How can a binder grip a surface where small hydrophobic side chains lie among long, flexible, charged ones? This was the problem posed by a DUF4160 domain-containing protein from Bacteroidota. The site combined a loop rich in isoleucine, a short stretch of strand and a helical face studded with lysines.

The target sequence was: MPTILIINGYRFYFYSADKNEPAHVHVEKGNGDAKIWLEPIIKPKYFNNYKAKEKKEIVEIVSKNYQLLIDKWYEFFRK

The starting binder was a nanobody (VHH): QVQLQESGGGLVQPGGSLRLSCAASGDLSNILNMGWYRQAPGHQRELVAVKNIGGSAYYTESVKGRFTISRDNARKMVYLQMNSLKPEDTAVYYCNALRYILEGDTFDLYDYWGQGTQVTVSS

Predicted complex (target, then binder):
């Protein structure tokens, strides 16, 4: 499972079994995890064990790094 | 709480251009995405273009290279420049904003829609 970014302790990665899903990114830090859709729009699917401030940080990081994440998605899944 | 007003629709010949405008007002905090959808008679509403809060854009395949979404934060405006228009682009175009609200551990999403502006492409 490739790590794409580490920012503020959040690890952003792809799960290899997800190749048939719309583009998304998984997030982990401590006991928290999340899944954020990237296409067609940025939309959180779920957050676990995050507070509101952390959820906001995650969304902002995904938004600021959107082009890198989407380019790496298509590169990893050879799309 | 968010109000969206579209303008700029009209009748145009194939190959022509139009620029749609969306004026936004109200509570514009925590907007995750703003964009344009369209709906033709007998079809479901479909995403056309969206711009996320980080500035990146997504376009549905049928409009790539012809349509450009842009945003003027000072004027609270979102635009859709539509070039090389085709009859299949005929639809009502809706401005949309997706806003989130954070309360404790909740992360709630709310969609806001304008009333729509008609775009008709015919000879």
């Amino acid at each position: 499972m490739p790590t794409i970014l580490i920012i503020n302790g959040y690890r952003f990665y792809f799960y290899s079994a997800d190749k048939n899903e719309p583009a998304h990114v998984h997030v982990e830090k401590g006991n928290g995890d999340a899944k954020i859709w990237l296409e067609p729009i940025i939309k959180p699917k779920y957050f676990n064990n995050y507070k509101a401030k952390e959820k906001k940080e995650i969304v902002e990081i995904v938004s600021k790094n959107y082009q890198l994440l989407i380019d790496k998605w298509y590169e990893f899944f050879r799309k | 709480q968010v109000q969206l007003q579209e303008s700029g629709g009209g009748l145009v010949q194939p190959g022509g251009s139009l620029r749609l405008s969306c004026a936004a007002s109200g509570d514009l905090s925590n907007i995750l995405n703003m964009g344009w959808y369209r709906q033709a008679p007998g079809h479901q509403r479909e995403l056309v273009a969206v711009k996320n809060i980080g500035g990146s854009a997504y376009y549905t395949e049928s409009v790539k290279g012809r349509f450009t979404i842009s945003r003027d934060n000072a004027r609270k405006m979102v635009y859709l420049q539509m070039n090389s228009l085709k009859p299949e682009d005929t639809a009502v175009y809706y401005c949309n904003a997706l806003r989130y609200i954070l309360e404790g551990d909740t992360f709630d999403l709310y969609d806001y829609w304008g009333q729509g502006t008609q775009v008709t492409v015919s000879s």

Every structure and binding outcome here was predicted by a computational model, not measured. Residues are numbered sequentially along each chain, not by an antibody convention.

At the start, the binder's L47, V50, N52 and Y58 covered the target loop from E39 to I42, whose backbone also made a hydrogen bond with binder N33. The binder's L32, Y100, L102 and F107 met the target's helical face. Each trial was made on, and compared with, the best design so far, called the working design.

Trial 1, L109->A in CDR3, made the nanobody less likely to bind, by the model. The leucine had rested against target K43, whereas alanine kept no steady contact. Lysine has a hydrocarbon stalk beneath its charge, and a lone methyl group was probably too short to reach it.

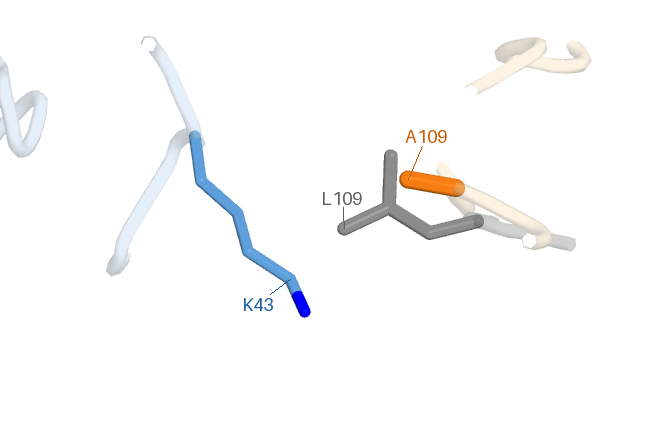
L109->A is shown beside target K43, with the old side chain gray, the new one orange and the target blue. Each close-up shows one of several predicted models, with close polar atoms joined by dashes; the text follows the consensus of the predictions, so the two can differ.

Trial 2 introduced N33->V in CDR1, and predicted binding became far less likely. The asparagine had lain against target I41 and hydrogen bonded to the backbone of I42. With valine, the model could not place the binder reliably. A valine side chain cannot form hydrogen bonds, which suggested that a polar anchor mattered even beside two isoleucines.

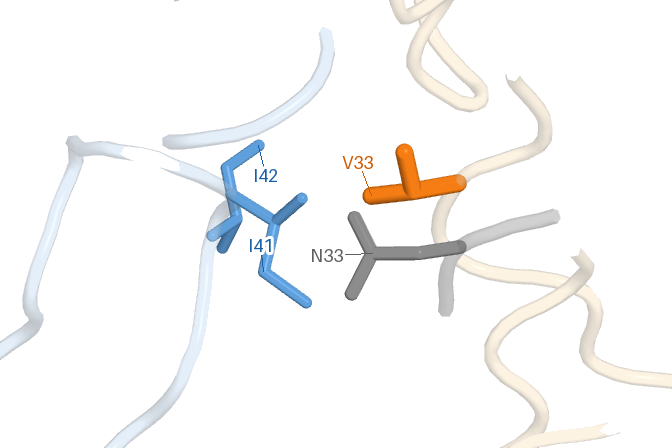
N33->V is shown with target I41 and I42.

In trial 3, T106->S in CDR3 left the modelled likelihood of binding about the same. Threonine had made no lasting contact, and serine only grazed target A52. A salt bridge appeared between binder D105 and target K51 but brought no evident benefit, perhaps because water competes for exposed charges. The mutation was not kept.

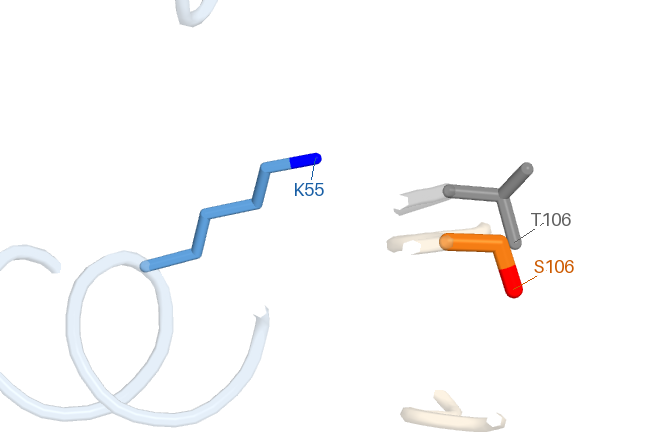
T106->S is shown near target K55.

Trial 4 combined L32->Y, I53->L, D105->N and F107->Y, which the model judged far less likely to bind. Binder L32 had touched target V59, I53 had met S63, and D105 had brushed K51 and K55. Binder F107 had sat among target P44, F47, K55 and V59, where an added hydroxyl might be costly to bury. No dependable complex emerged, however, and no single mutation could be blamed.

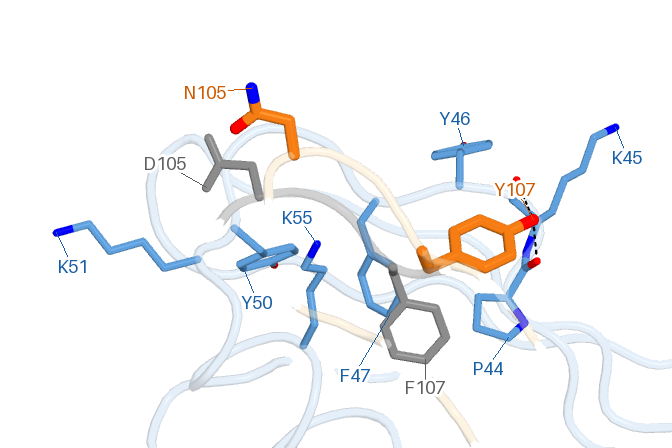
F107->Y and D105->N are shown with target P44, F47, K51 and K55.

With L109->Y in trial 5, the design was less likely to bind, by the model. Leucine's contact with target K43 gave way to an uncertain binding geometry. Since alanine had also lost ground, the position seemed to suit a medium aliphatic side chain better than a very small or a bulky aromatic one.

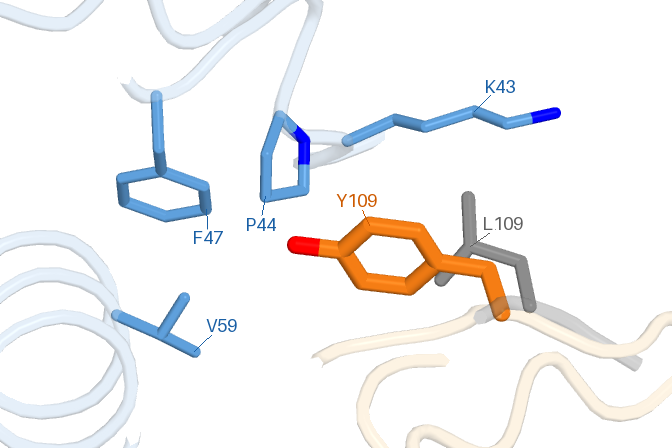
L109->Y is shown with target K43, P44, F47 and V59.

Trial 6, G54->D in CDR2, made predicted binding neither more nor less likely. Glycine had skimmed target S63, while aspartate lay against K64 and Y66 and hydrogen bonded to the backbone of Y66 and Q67. Meanwhile, binder N52 lost its contact with target I42. Gains and losses may have cancelled, and glycine stayed.

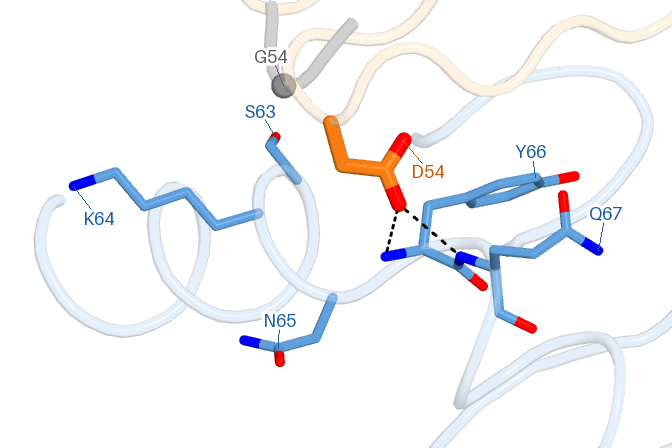
G54->D is shown with target S63, K64, Y66 and Q67.

After N52->Y in CDR2, in trial 7, the model found the design about as likely to bind as before. Tyrosine retained asparagine's contact with target I42, added I41 and Y66, and hydrogen bonded to Y66 and the backbone of P40. These richer contacts did not explain the flat outcome, and the mutation was set aside.

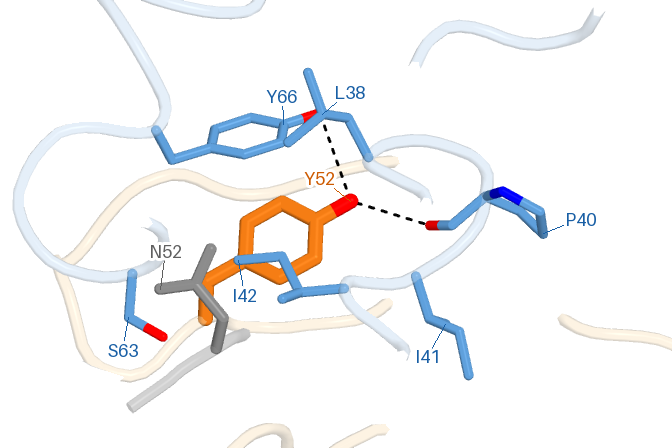
N52->Y is shown with target P40, I41, I42 and Y66.

Trial 8 made F107->K in CDR3 and lowered the predicted likelihood of binding. The phenyl ring had bridged target P44 and F47 in the strand and K55 and V59 in the helix, but the lysine variant could not be positioned with confidence. A flexible cation was presumably a poor substitute in a largely nonpolar patch bordered by another lysine.

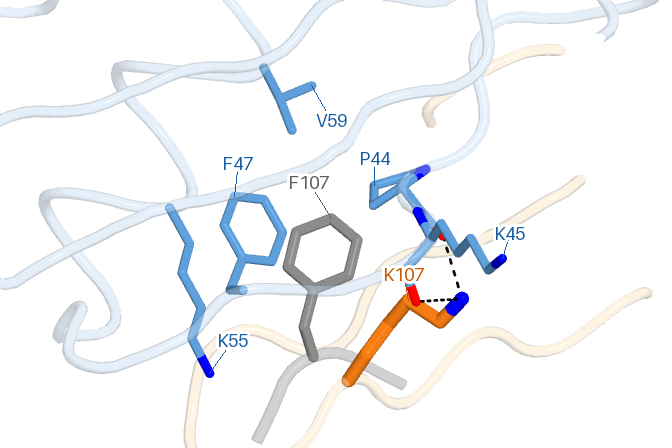
F107->K is shown with target P44, F47, K55 and V59.

Trial 9 brought together L32->N, L102->F, D105->T and F107->W, leaving the nanobody far less likely to bind, by the model. Binder L32 and F107 had shared target V59, L102 had covered A52 and K56, and D105 had been peripheral. No trustworthy arrangement replaced these contacts. Making one hydrophobic residue polar while enlarging two others may have spoiled the fit along the helix.

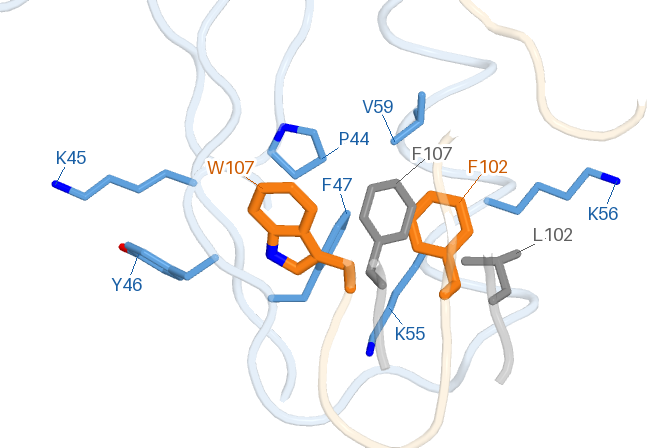
F107->W and L102->F are shown with target P44, F47, K55, K56 and V59.

In trial 10, N30->E, L32->V, S56->F and D105->Y made modelled binding far less likely. Binder N30 and D105 had only glanced off target lysines, while L32 had leaned on target V59 and S56 on Y66. The new complex was too uncertain to interpret. Every combination that altered binder L32 had fared badly, but each also altered D105 and other positions, so the cause stayed open. The starting nanobody was still the working design.

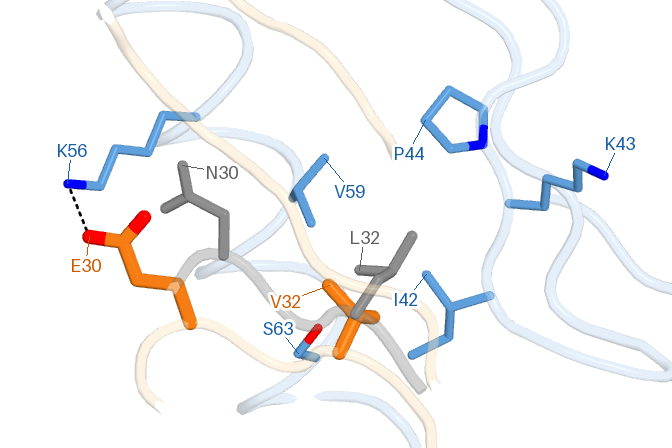
L32->V and N30->E are shown with target K56, V59 and S63.

Trial 11, I53->V in CDR2, made the nanobody more likely to bind, by the model. Both side chains rested on target S63, so the contacts did not account for the gain. Removing a methyl group may have let the binder loop settle more comfortably against this small helix residue. V53 entered the working design.

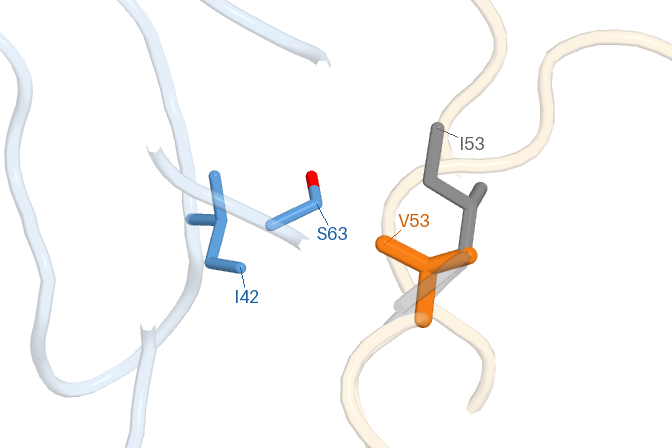
I53->V is shown with target I42 and S63.

Trial 12 introduced L98->Y in CDR3, and predicted binding became far more likely. In the working design the leucine had touched target K43. Tyrosine kept that partner, while binder L109 gave up its own contact with K43. An aromatic ring can lie along a lysine's stalk and attract its positive charge, which plausibly made it the better match. Y98 was carried forward alongside V53.

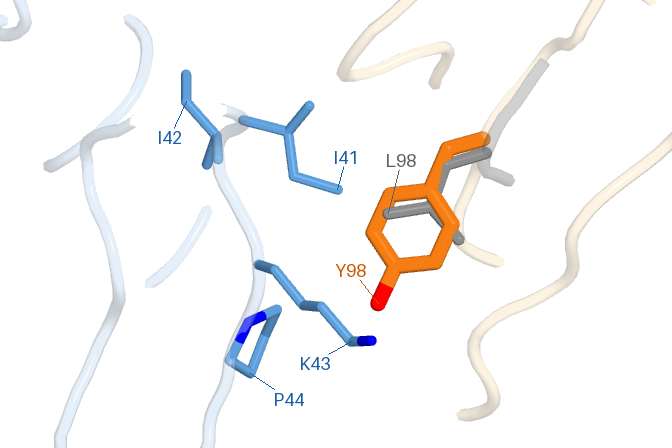
L98->Y is shown with target I41, I42, K43 and P44.

With N52->F, Y58->G, Y98->W and D105->M in trial 13, the design was far less likely to bind, by the model. Binder N52 had by then been touching target I42 and hydrogen bonding to Y66. Binder Y58 had covered target E39 and P40, Y98 had met K43, and D105 had grazed A52. The variant had no reliable placement. Losing the hydrogen bond, removing a ring from over the target loop or crowding K43 could each have contributed.

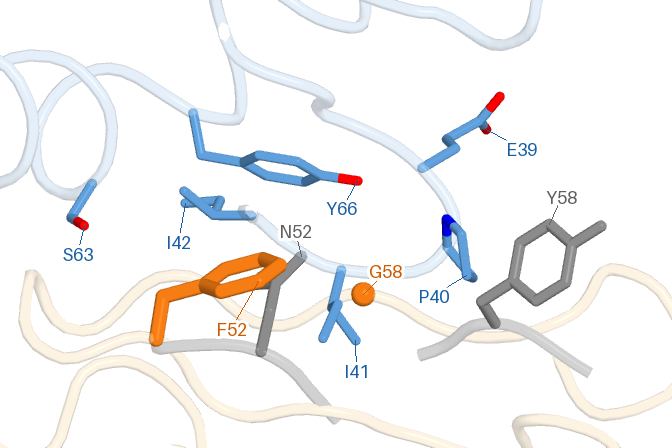
N52->F and Y58->G are shown with target E39, P40, I42 and Y66.

Trial 14 combined G54->A, A57->T, L102->Y and T106->S, which the model judged more likely to bind. Binder A54 settled against target Y66, which glycine had only brushed, and Y102 reached target K53 as well as leucine's partners, A52 and K56. Binder position 57 still had no steady contact, and 106 still skimmed target A52. Elsewhere, binder S56 lost a hydrogen bond to target Q67, and Y100 lost contact with K56. Broader packing at 54 and 102 may have outweighed these losses, though neither mutation was tested alone. All four joined the working design.

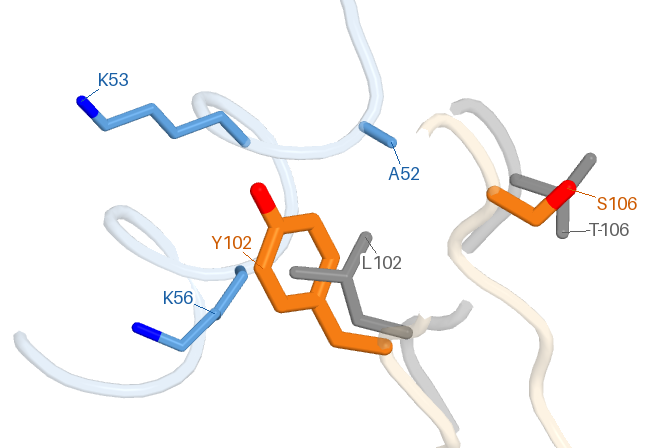
L102->Y and T106->S are shown with target A52, K53 and K56.

In trial 15, V53->A left the predicted likelihood of binding essentially unchanged. Valine had sat against target S63, whereas alanine only just reached S63 and I42, and binder S56 regained its hydrogen bond to target Q67. Given the earlier gain from trimming isoleucine, avoiding bulk here seemed to matter more than close packing. Valine was retained.

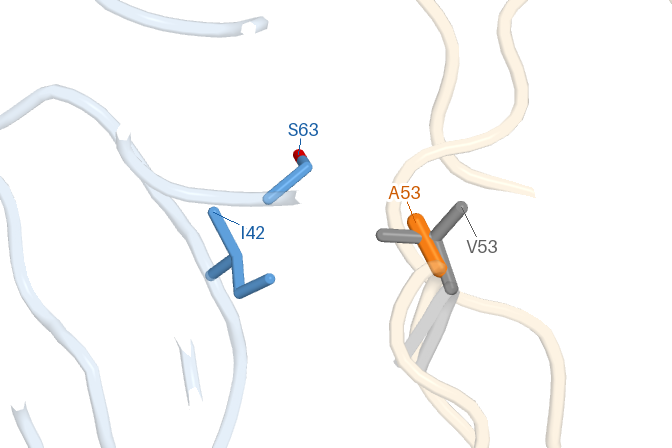
V53->A is shown with target I42 and S63.

Trial 16, N33->K, made the nanobody far less likely to bind, by the model. Lysine still touched target I41 but lost asparagine's packing and backbone hydrogen bond with I42, and binder N52 also parted from I42. A short nonpolar replacement and a long charged one had thus both done poorly, suggesting that the small amide had the right reach and chemistry for this backbone. Asparagine stayed.

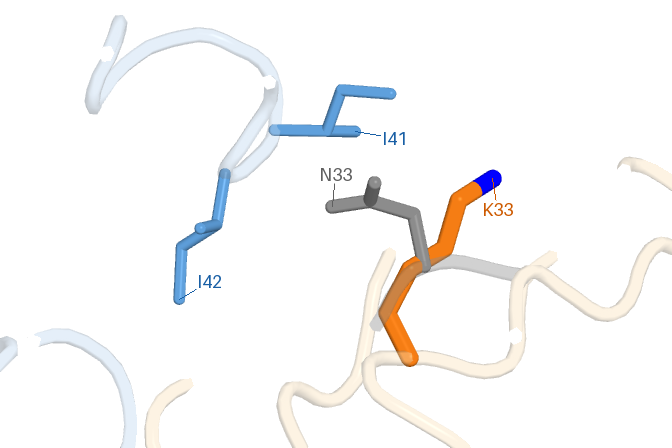
N33->K is shown with target I41 and I42.

The best design overall came from trial 14 and carried I53->V, G54->A, A57->T, L98->Y, L102->Y and T106->S. By the model, it was far more likely to bind than the starting nanobody, and its interface was predicted with confidence.

Its sequence was: QVQLQESGGGLVQPGGSLRLSCAASGDLSNILNMGWYRQAPGHQRELVAVKNVAGSTYYTESVKGRFTISRDNARKMVYLQMNSLKPEDTAVYYCNAYRYIYEGDSFDLYDYWGQGTQVTVSS

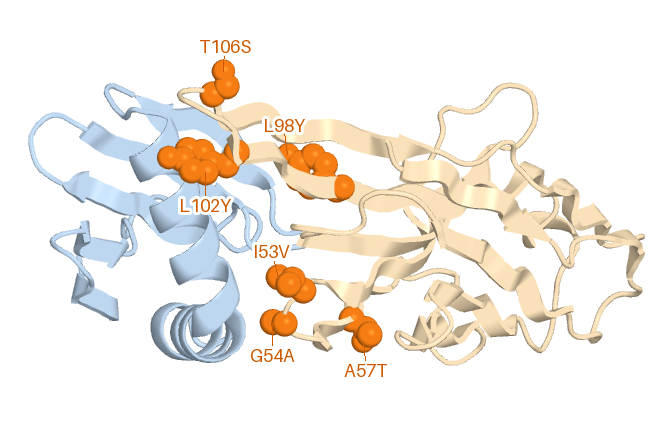
The whole final complex is shown with the target pale blue, the binder pale orange and the side chains that differ from the start as orange spheres.

Against this target, the predictions favored a precise polar anchor supported by aromatic and aliphatic packing. The anchor was binder N33, with its hydrogen bond to the backbone of target I42. Single mutations also supported phenylalanine at binder 107, between target F47 and the helix, tyrosine at 98, against target K43, and a medium aliphatic residue at 109, which ended beside target P44. Tyrosine at binder 102, against target K53 and K56, and alanine at 54, against Y66, were favored only as part of a group. Binder position 53 suited a compact valine or alanine opposite target S63.

Binder L32 and Y100 on target V59, and binder L47, V50 and Y58 on the target loop, remained part of the interface, though none was tested alone. The predictions disfavored trading the binder's N33 for valine or lysine, placing a positive charge at 107, and making 109 much smaller or larger. Extra hydrogen bonds and a salt bridge at the rim brought no predicted advantage by themselves.